The target is an ASCH domain-containing protein from Coccomyxa.

Target sequence: MGQGGLEDEETLQCLSMHQPWASLLVHGIKRVEGRSWPTDHRGRLWIASTAQEPSPATIQEMRDFYSHIHGLERNAPEFPQHYPRGVLLGCVHVANCLSASELQSADGLPEGLARETESDFCFLCERPRRLVVPQQIKGQHKIWPLPATLAKQFAPALKPVPQVGEKPFSWSSYGLAADTEGETKLARRRFPD

Starting nanobody, numbered sequentially along the chain: QVQLVESGGGSVQAGGSLRLSCAASGSISSLNSLGWYRQAPGKQRELVAAIYNDGSTWYADFVKGRFTISRDNAKNTVYLQMNSLKPEDTAVYYCKAIKYIRGDDYDPVDYWGQGTQVTVSS

The two are predicted to dock like this:
């Protein structure tokens, strides 16, 4: 399905993340990305990995952590075998951005999901898709614009990822998805420092 | 290396106002964010309001337009104007600054003030 159009160009945004968290996010194993800053961005967010090399110990610790928290929901994630660096990996859908306090106060939130909160602000991520062949890219800080030519080139190559549970994960199941009908009409503003 | 000093706390009746100040030892324009947290007895510290180096602000839902964060770069000070105070606002209020080394937003350095008590009686 084509995603061309002016609204797609206005929402073509990317976030750089260290491995292994970048791959865990685009595989739907990680569902919350924590930052010290909030975002108004909703909808598709492209994910790129930084050049930072993760230690094997860090990779194993994160596989253990996510195995545990998904196990509390009686699920067993299937982890990626490779954690490539300096590449465009895929995308997620940002359903909302909440403070850690707001997220942890949500009624009915599974314990494992609540344990994903580590920073002041939580980007609530869902609907992961990945590129089978990651593409080299030079990232920027915070959320940064992905050139429309690259997004058009690679959007058709996005693949859905296997679900961790029996049903697709959705933040709307907990009443936490932002109520924005016009997400495709939101413009990203740059504020001078 | 950044020192933060809060002032302006105290006791006030419900419906009253207080203005908290947080003076920084260096230029606040070099900090990526400044914010106010609060901690009531037996509760976790929670973010109240923040101001970022691009001038944007964020407020917790429980503030509901009662508090305003602002900064004065010439005085190296950030303020929290607290209006329509409620007993539920009683807490120790902390100033926090964040600086990113070399613009890397993965390894922030946090600086905390000592806190100032705000007590709102009914």
């Amino acid at each position: 399905m084509g995603q061309g159009g002016l609204e797609d160009e206005e929402t073509l945004q990317c976030l750089s993340m260290h491995q292994p968290w970048a791959s865990l996010l685009v595989h739907g194993i990680k569902r919350v990305e924590g930052r010290s800053w909030p975002t108004d961005h909703r909808g598709r967010l492209w994910i790129a990995s930084t050049a930072q090399e993760p230690s094997p110990a860090t990779i194993q610790e994160m596989r253990d952590f996510y195995s545990h928290i998904h196990g509390l929901e009686r699920n067993a994630p299937e982890f990626p075998q490779h954690y490539p660096r300096g590449v465009l990996l895929g995308c997620v859908h940002v359903a909302n951005c909440l403070s850690a306090s707001e997220l942890q106060s949500a009624d009915g939130l599974p314990e494992g999901l609540a344990r994903e909160t580590e920073s002041d602000f939580c980007f609530l991520c869902e609907r992961p898709r990945r590129l089978v062949v990651p593409q080299q890219i030079k990232g920027q800080h915070k959320i940064w614009p992905l050139p429309a030519t690259l997004a058009k080139q690679f959007a058709p190559a996005l693949k859905p990822v296997p679900q961790v549970g029996e049903k697709p994960f959705s933040w709307s199941s907990y009443g936490l998805a932002a109520d924005t009908e016009g997400e495709t009409k939101l413009a990203r503003r740059r504020f001078p420092d | 290396q950044v020192q933060l000093v809060e002032s302006g706390g105290g006791s006030v009746q419900a419906g009253g106002s207080l203005r908290l100040s947080c003076a920084a030892s260096g230029s606040i324009s070099s900090l990526n964010s400044l914010g106010w947290y609060r901690q009531a007895p037996g509760k976790q510290r929670e973010l109240v309001a923040a101001i970022y180096n691009d001038g944007s602000t964020w407020y917790a839902d429980f503030v509901k337009g009662r508090f305003t964060i602002s900064r004065d770069n010439a005085k190296n000070t950030v303020y929290l104007q607290m209006n329509s105070l409620k007993p539920e606002d009683t807490a120790v209020y902390y100033c926090k600054a964040i600086k990113y080394i070399r613009g890397d937003d993965y390894d922030p350095v946090d600086y905390w003030g000592q806190g100032t008590q705000v007590t709102v009686s009914s």

All structures and effects on binding here come from modeling, and none has been tested experimentally.

The first design was Y52->F + Y100->W. In the binder's CDR2, Y52 lay against the target's W37 and P38, while Y100 in CDR3 hydrogen-bonded to target S36. The pair was predicted to destabilize the complex severely. No reliable binding arrangement emerged, so the contacts could not explain why two conservative aromatic swaps fared so poorly.

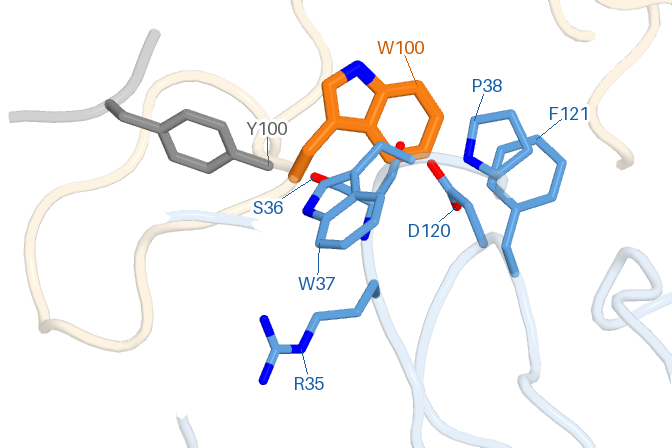
Y100->W overlaid on the earlier pose near target S36 and W37, with the old side chain gray, the new one orange and target residues blue. These views use one predicted model apiece and draw its polar contacts as dashes; the description keeps to bonds found in a majority of the models.

Next came W58->Y + D104->S. CDR2's W58 covered target P38, S99 and F121, and CDR3's D104 grazed target H141. This ranked far lower than the starting design, with no dependable placement. The smaller ring may have covered that patch less well, though the swaps were not separated.

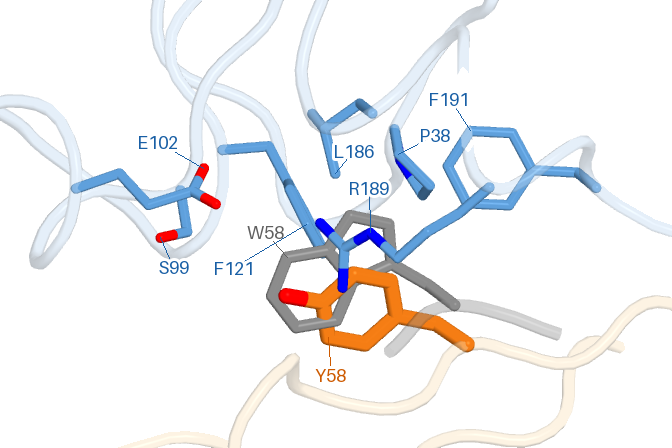
W58->Y near target P38, S99 and F121.

Y100->W + Y106->Q changed two CDR3 tyrosines. Y100 bonded to target S36, while Y106 rested on target S16, M17, H18, R35 and T50 and hydrogen-bonded to R35. A large predicted stabilization made this the running best.

W100 kept the S36 bond and added packing on target K142. Q106 hydrogen-bonded to the backbone of S16 and H18 while staying against M17, H18 and R35, and binder D104 gained a bond to H18. Plausibly, the indole offered more surface and the flexible amide could reach exposed backbone groups, but neither swap could be credited alone.

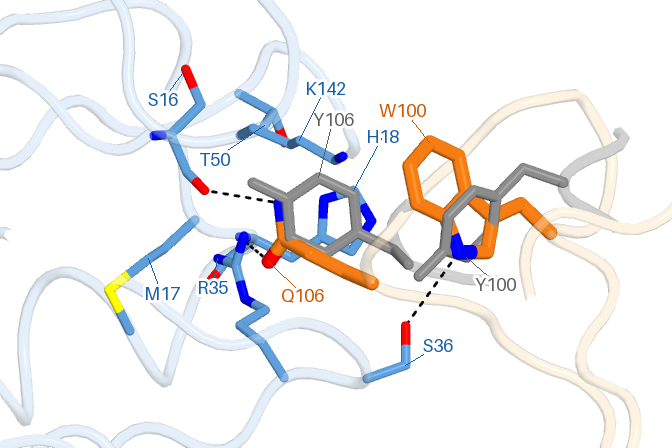
Y100->W and Y106->Q with target S16, H18, R35, S36 and K142.

D104->F + D105->E altered adjacent CDR3 aspartates. D104 bonded to target H18, and D105 formed a salt bridge with target R35 plus hydrogen bonds to W37 and the K142 backbone. The design fell far below the running best.

F104 lay against H18 and T50 but could not hydrogen-bond. E105 held R35 and W37 but lost K142. Binder I98 also lost its contact with target S36, and Q106 its bond to target S16, suggesting that the larger side chains disturbed the loop's fit.

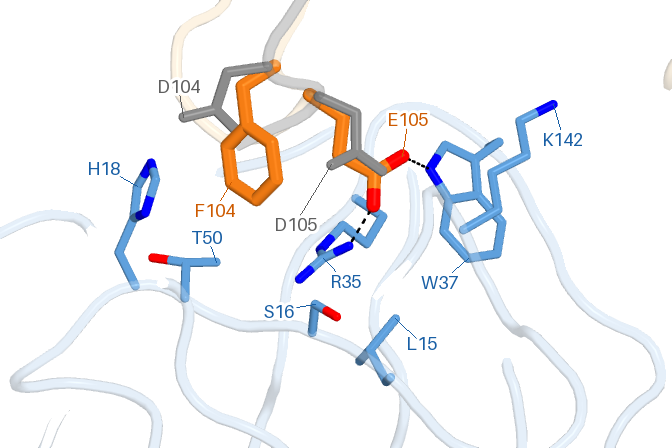
D104->F and D105->E among target H18, R35, W37, T50 and K142.

In W58->Y + K96->N, the tryptophan had covered target P38, S99 and F121, and K96, at the base of CDR3, had a salt bridge with target D120. The complex was predicted to be much less stable, and its geometry was uncertain. Asparagine is short and neutral, so losing the charge pair was one possible cause, alongside the smaller ring.

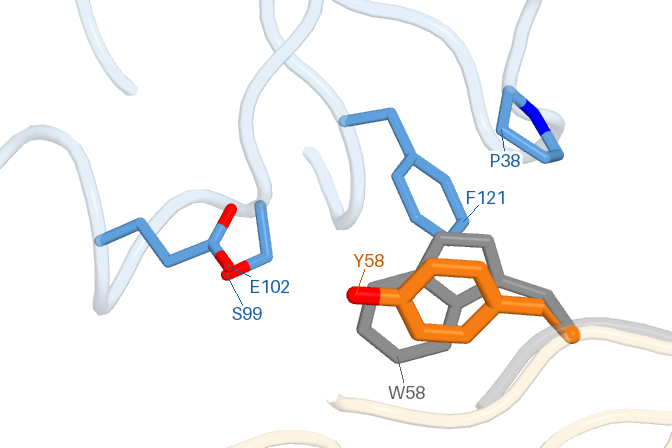
W58->Y overlaid on the earlier pose beside target P38, S99 and F121.

Y52->G + Q106->L replaced the ring on target W37 and P38 and the amide bonded to the target backbone at S16 and H18. It ranked much lower, without a convincing pose. Glycine leaves no side chain to pack, and leucine cannot replace the amide's bonds, so either might have contributed.

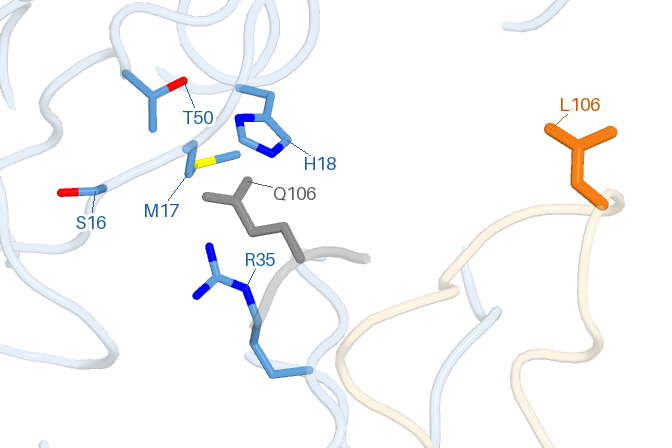
Q106->L overlaid on the earlier pose near target S16, H18 and R35.

Y52->H + Q106->Y addressed the same target contacts, W37 and P38 for the ring and the S16 and H18 backbone for the amide. Predicted stability dropped sharply, and the binder had no well-defined position. Histidine's smaller, polar ring may have suited that surface poorly, while restoring tyrosine removed the amide.

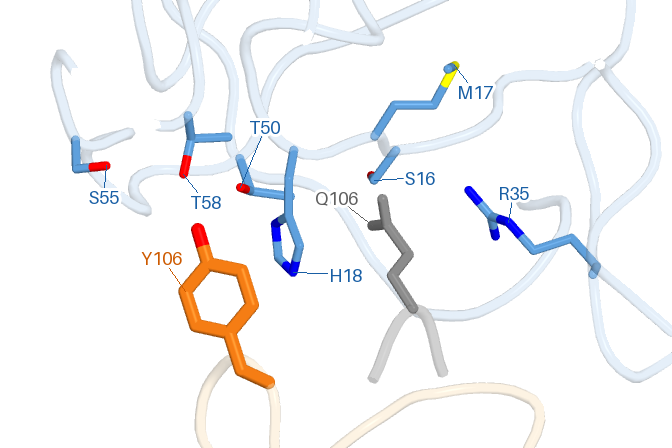
Q106->Y overlaid on the earlier pose near target S16, H18, R35 and T50.

With G103->S + D105->S, the focus was CDR3, where the G103 backbone bonded to target H141 and D105 held target R35, W37 and K142. This ranked far lower and yielded no trustworthy arrangement. Serine cannot form the salt bridge, and it may also have restricted a backbone shape that glycine allowed.

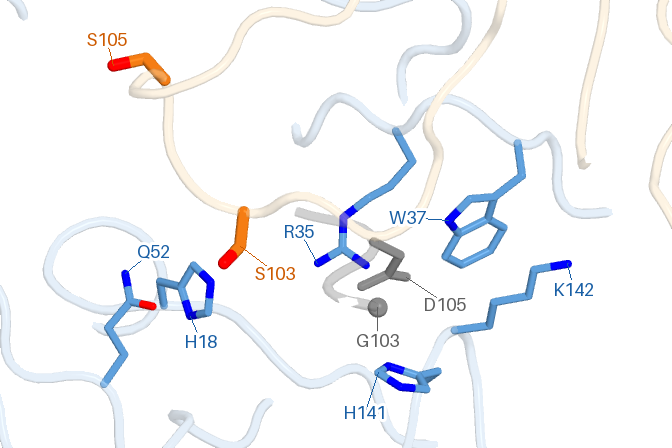
G103->S and D105->S overlaid on the earlier pose near target R35, W37, H141 and K142.

Y52->K + I98->L exchanged the ring against target W37 and P38 and the CDR3 isoleucine against target S36. Strong destabilization was predicted, with the docking unresolved. A flexible, charged lysine seemed a poor substitute on a largely nonpolar patch, although leucine's different branching could also have mattered.

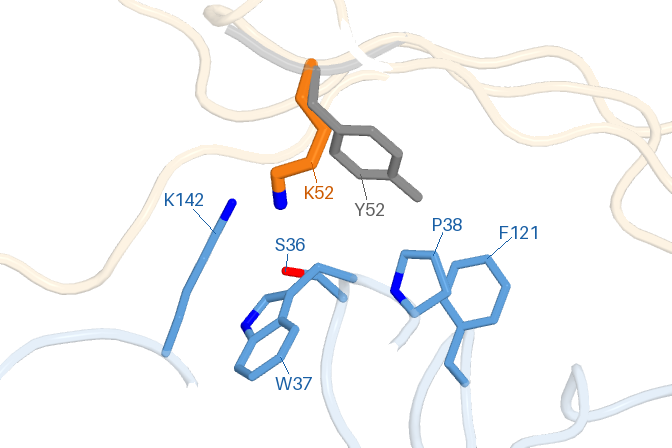
Y52->K overlaid on the earlier pose beside target W37, P38 and F121.

Y52->V + D105->N again changed the ring on target W37 and P38, along with the aspartate paired with target R35. The design landed far below the running best, lacking a credible pose. Valine has less reach, and asparagine keeps aspartate's shape without its charge, so both contacts may have suffered.

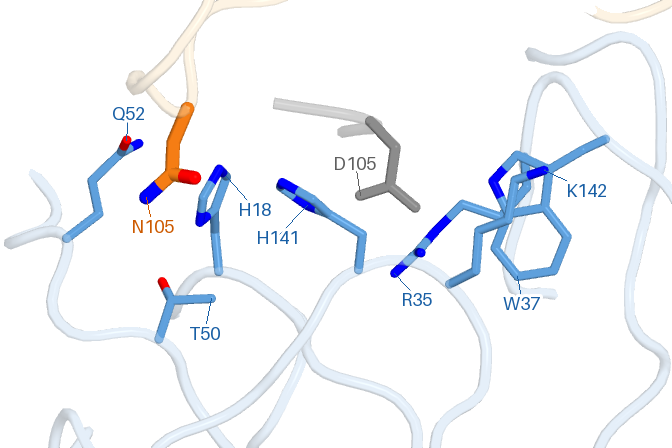
D105->N overlaid on the earlier pose near target R35, W37 and K142.

R102->N + D110->I involved two binder CDR3 residues with no persistent target contact. The pair was predicted to stabilize the complex and became the running best. Neither new residue made steady contact either. Binder W100 and D105 gained packing on target W37, while D105 lost its bond to the K142 backbone. An indirect adjustment of the loop was a possible explanation.

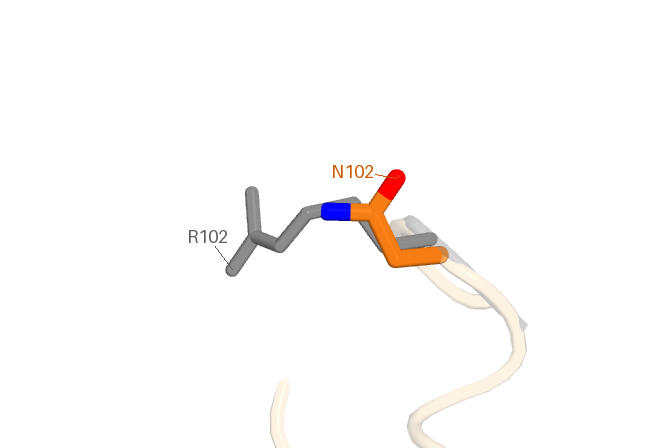
R102->N with the old binder overlaid on the new pose and no target residue close enough to show.

In Y52->F + P108->I, the tyrosine had been resting on target P38, and the CDR3 proline had no lasting contact. This ranked much lower, and no placement was reliable. The contacts offered no explanation.

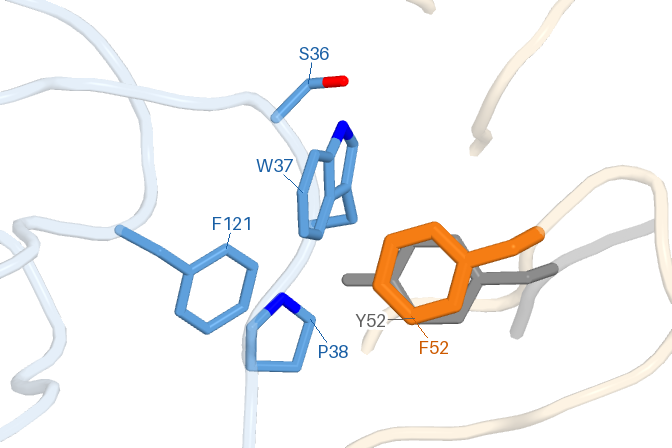
Y52->F beside target W37, P38 and F121.

G103->H + D104->T replaced the CDR3 residues that hydrogen-bonded to target H141 and H18, respectively. A large destabilization was predicted. The binder shifted, H103 and T104 only brushed those histidines, and Q106 lost its bond to the target S16 backbone. This stretch of loop probably had little tolerance for a change in shape.

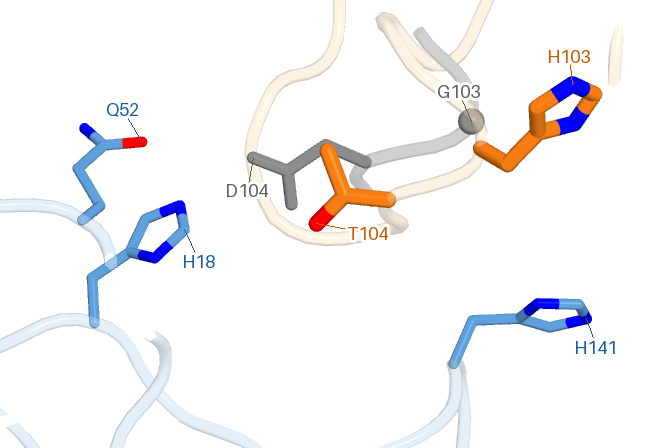
G103->H and D104->T near target H18, Q52 and H141.

Y59->D + G103->I combined a CDR2 tyrosine lacking steady contact with the glycine bonded to target H141. It ranked far lower than the running best.

The pose moved and new contacts appeared: D59 paired with target R190, I103 lay against target Q140 and H141, and W100 reached H141. Binder D105 gained bonds to target S36 but stopped packing on W37. These additions apparently did not compensate, perhaps because a branched residue at 103 strained the loop.

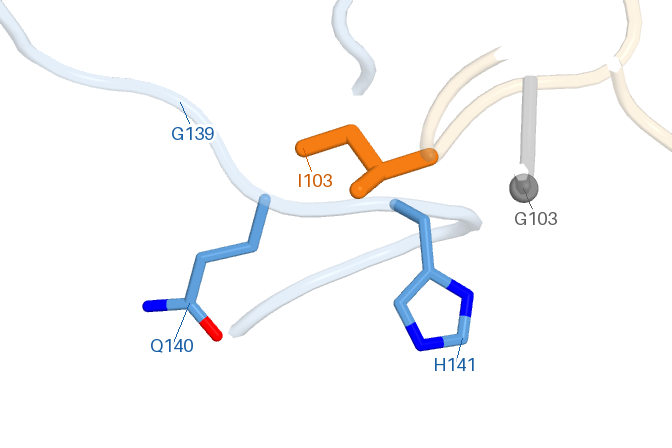
G103->I beside target G139, Q140 and H141.

Y52->F + Q106->L revisited the ring on target P38 and the amide bonded to the target's S16 and H18 backbone. Predicted stability was essentially unchanged, and the running best stayed.

F52 touched both P38 and target F121, while L106 packed against S16 and H18 without hydrogen bonds. Binder D104 traded its H18 bond for packing on target H141, and D105 regained target K142. Gains and losses may have balanced, so the amide was not indispensable here.

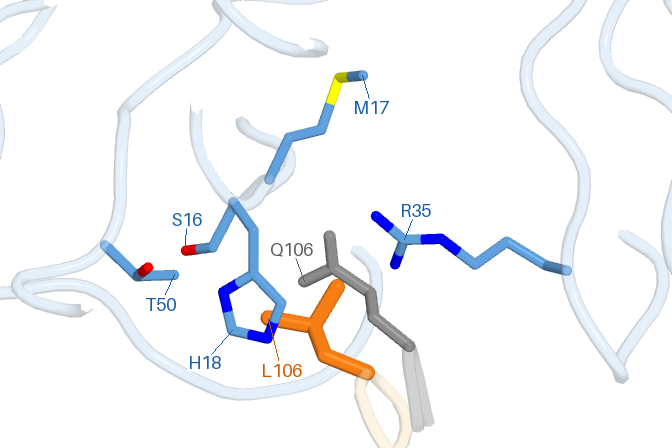
Q106->L among target S16, M17, H18 and R35.

Y52->F + N53->S changed CDR2 neighbors, the first against target P38 and the second without a steady partner. This ranked higher and became the running best.

F52 nestled against target W37, P38 and F121, S53 made no stable contact, and binder G103 lost its bond to target H141. Dropping the hydroxyl may have suited this nonpolar patch. Yet Y52->F had also appeared in two much poorer designs, so its effect seemed to depend on context, and S53 may have contributed.

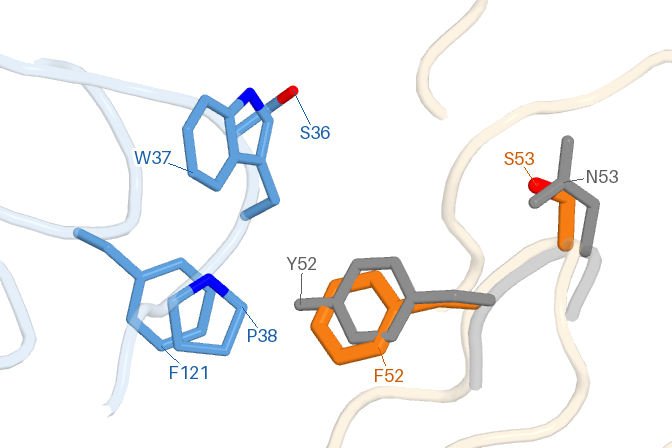
Y52->F and N53->S near target W37, P38 and F121.

F52->I + W58->Q replaced both CDR2 rings on target P38 and F121, which also reached W37 and S99, respectively. The complex was predicted to be greatly destabilized, with no clear binding mode. Losing two broad aromatic faces probably left too little packing.

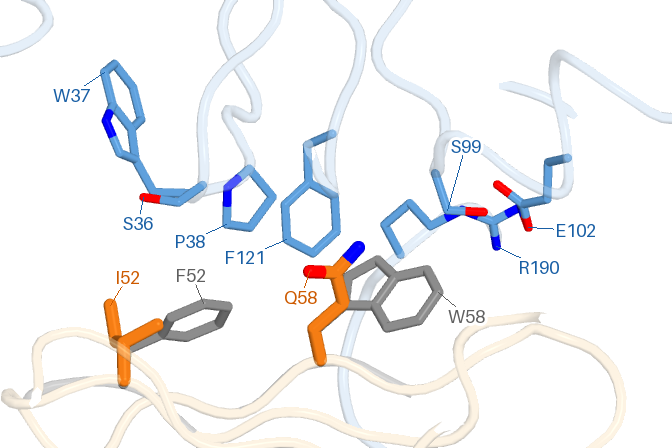
F52->I and W58->Q overlaid on the earlier pose near target W37, P38, S99 and F121.

D107->N + P108->I changed CDR3 residues with no sustained target contact. It ranked about level with the running best and was not kept. Neither replacement found a partner, consistent with these positions lying outside the interface.

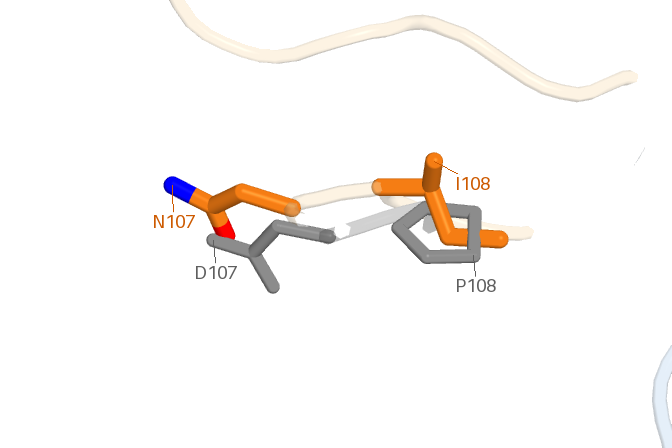
D107->N and P108->I, with no target residue close enough to show.

The best design overall carried Y52->F + N53->S + Y100->W + R102->N + Y106->Q + D110->I. It ranked far higher than the start, with a confidently modeled interface.

Final sequence: QVQLVESGGGSVQAGGSLRLSCAASGSISSLNSLGWYRQAPGKQRELVAAIFSDGSTWYADFVKGRFTISRDNAKNTVYLQMNSLKPEDTAVYYCKAIKWINGDDQDPVIYWGQGTQVTVSS

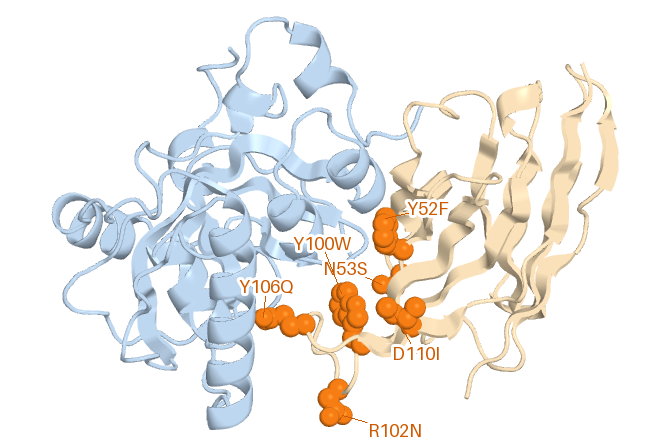
The final complex, with the target pale blue, the binder pale orange and changed side chains as orange spheres.

For this target, the predictions favor aromatic coverage of its W37, P38 and F121 patch by binder F52 and W58, with framework L47 also on F121. They favor W100 across target S36, W37 and K142, and an amide at 106 for the S16 and H18 backbone, although leucine was tolerated in one combination. The preferred polar anchors were binder K96 and Y37 with target D120, D104 with target H18, and a short acidic D105 with target R35 and W37.

The predictions argue against small or polar replacements at 52, shrinking W58, neutralizing K96 or D105, and lengthening D105. Glycine remained preferable at 103 even though its hydrogen bond proved dispensable, perhaps because of loop shape. Since every swap came with a partner, these preferences apply most securely to the combinations modeled.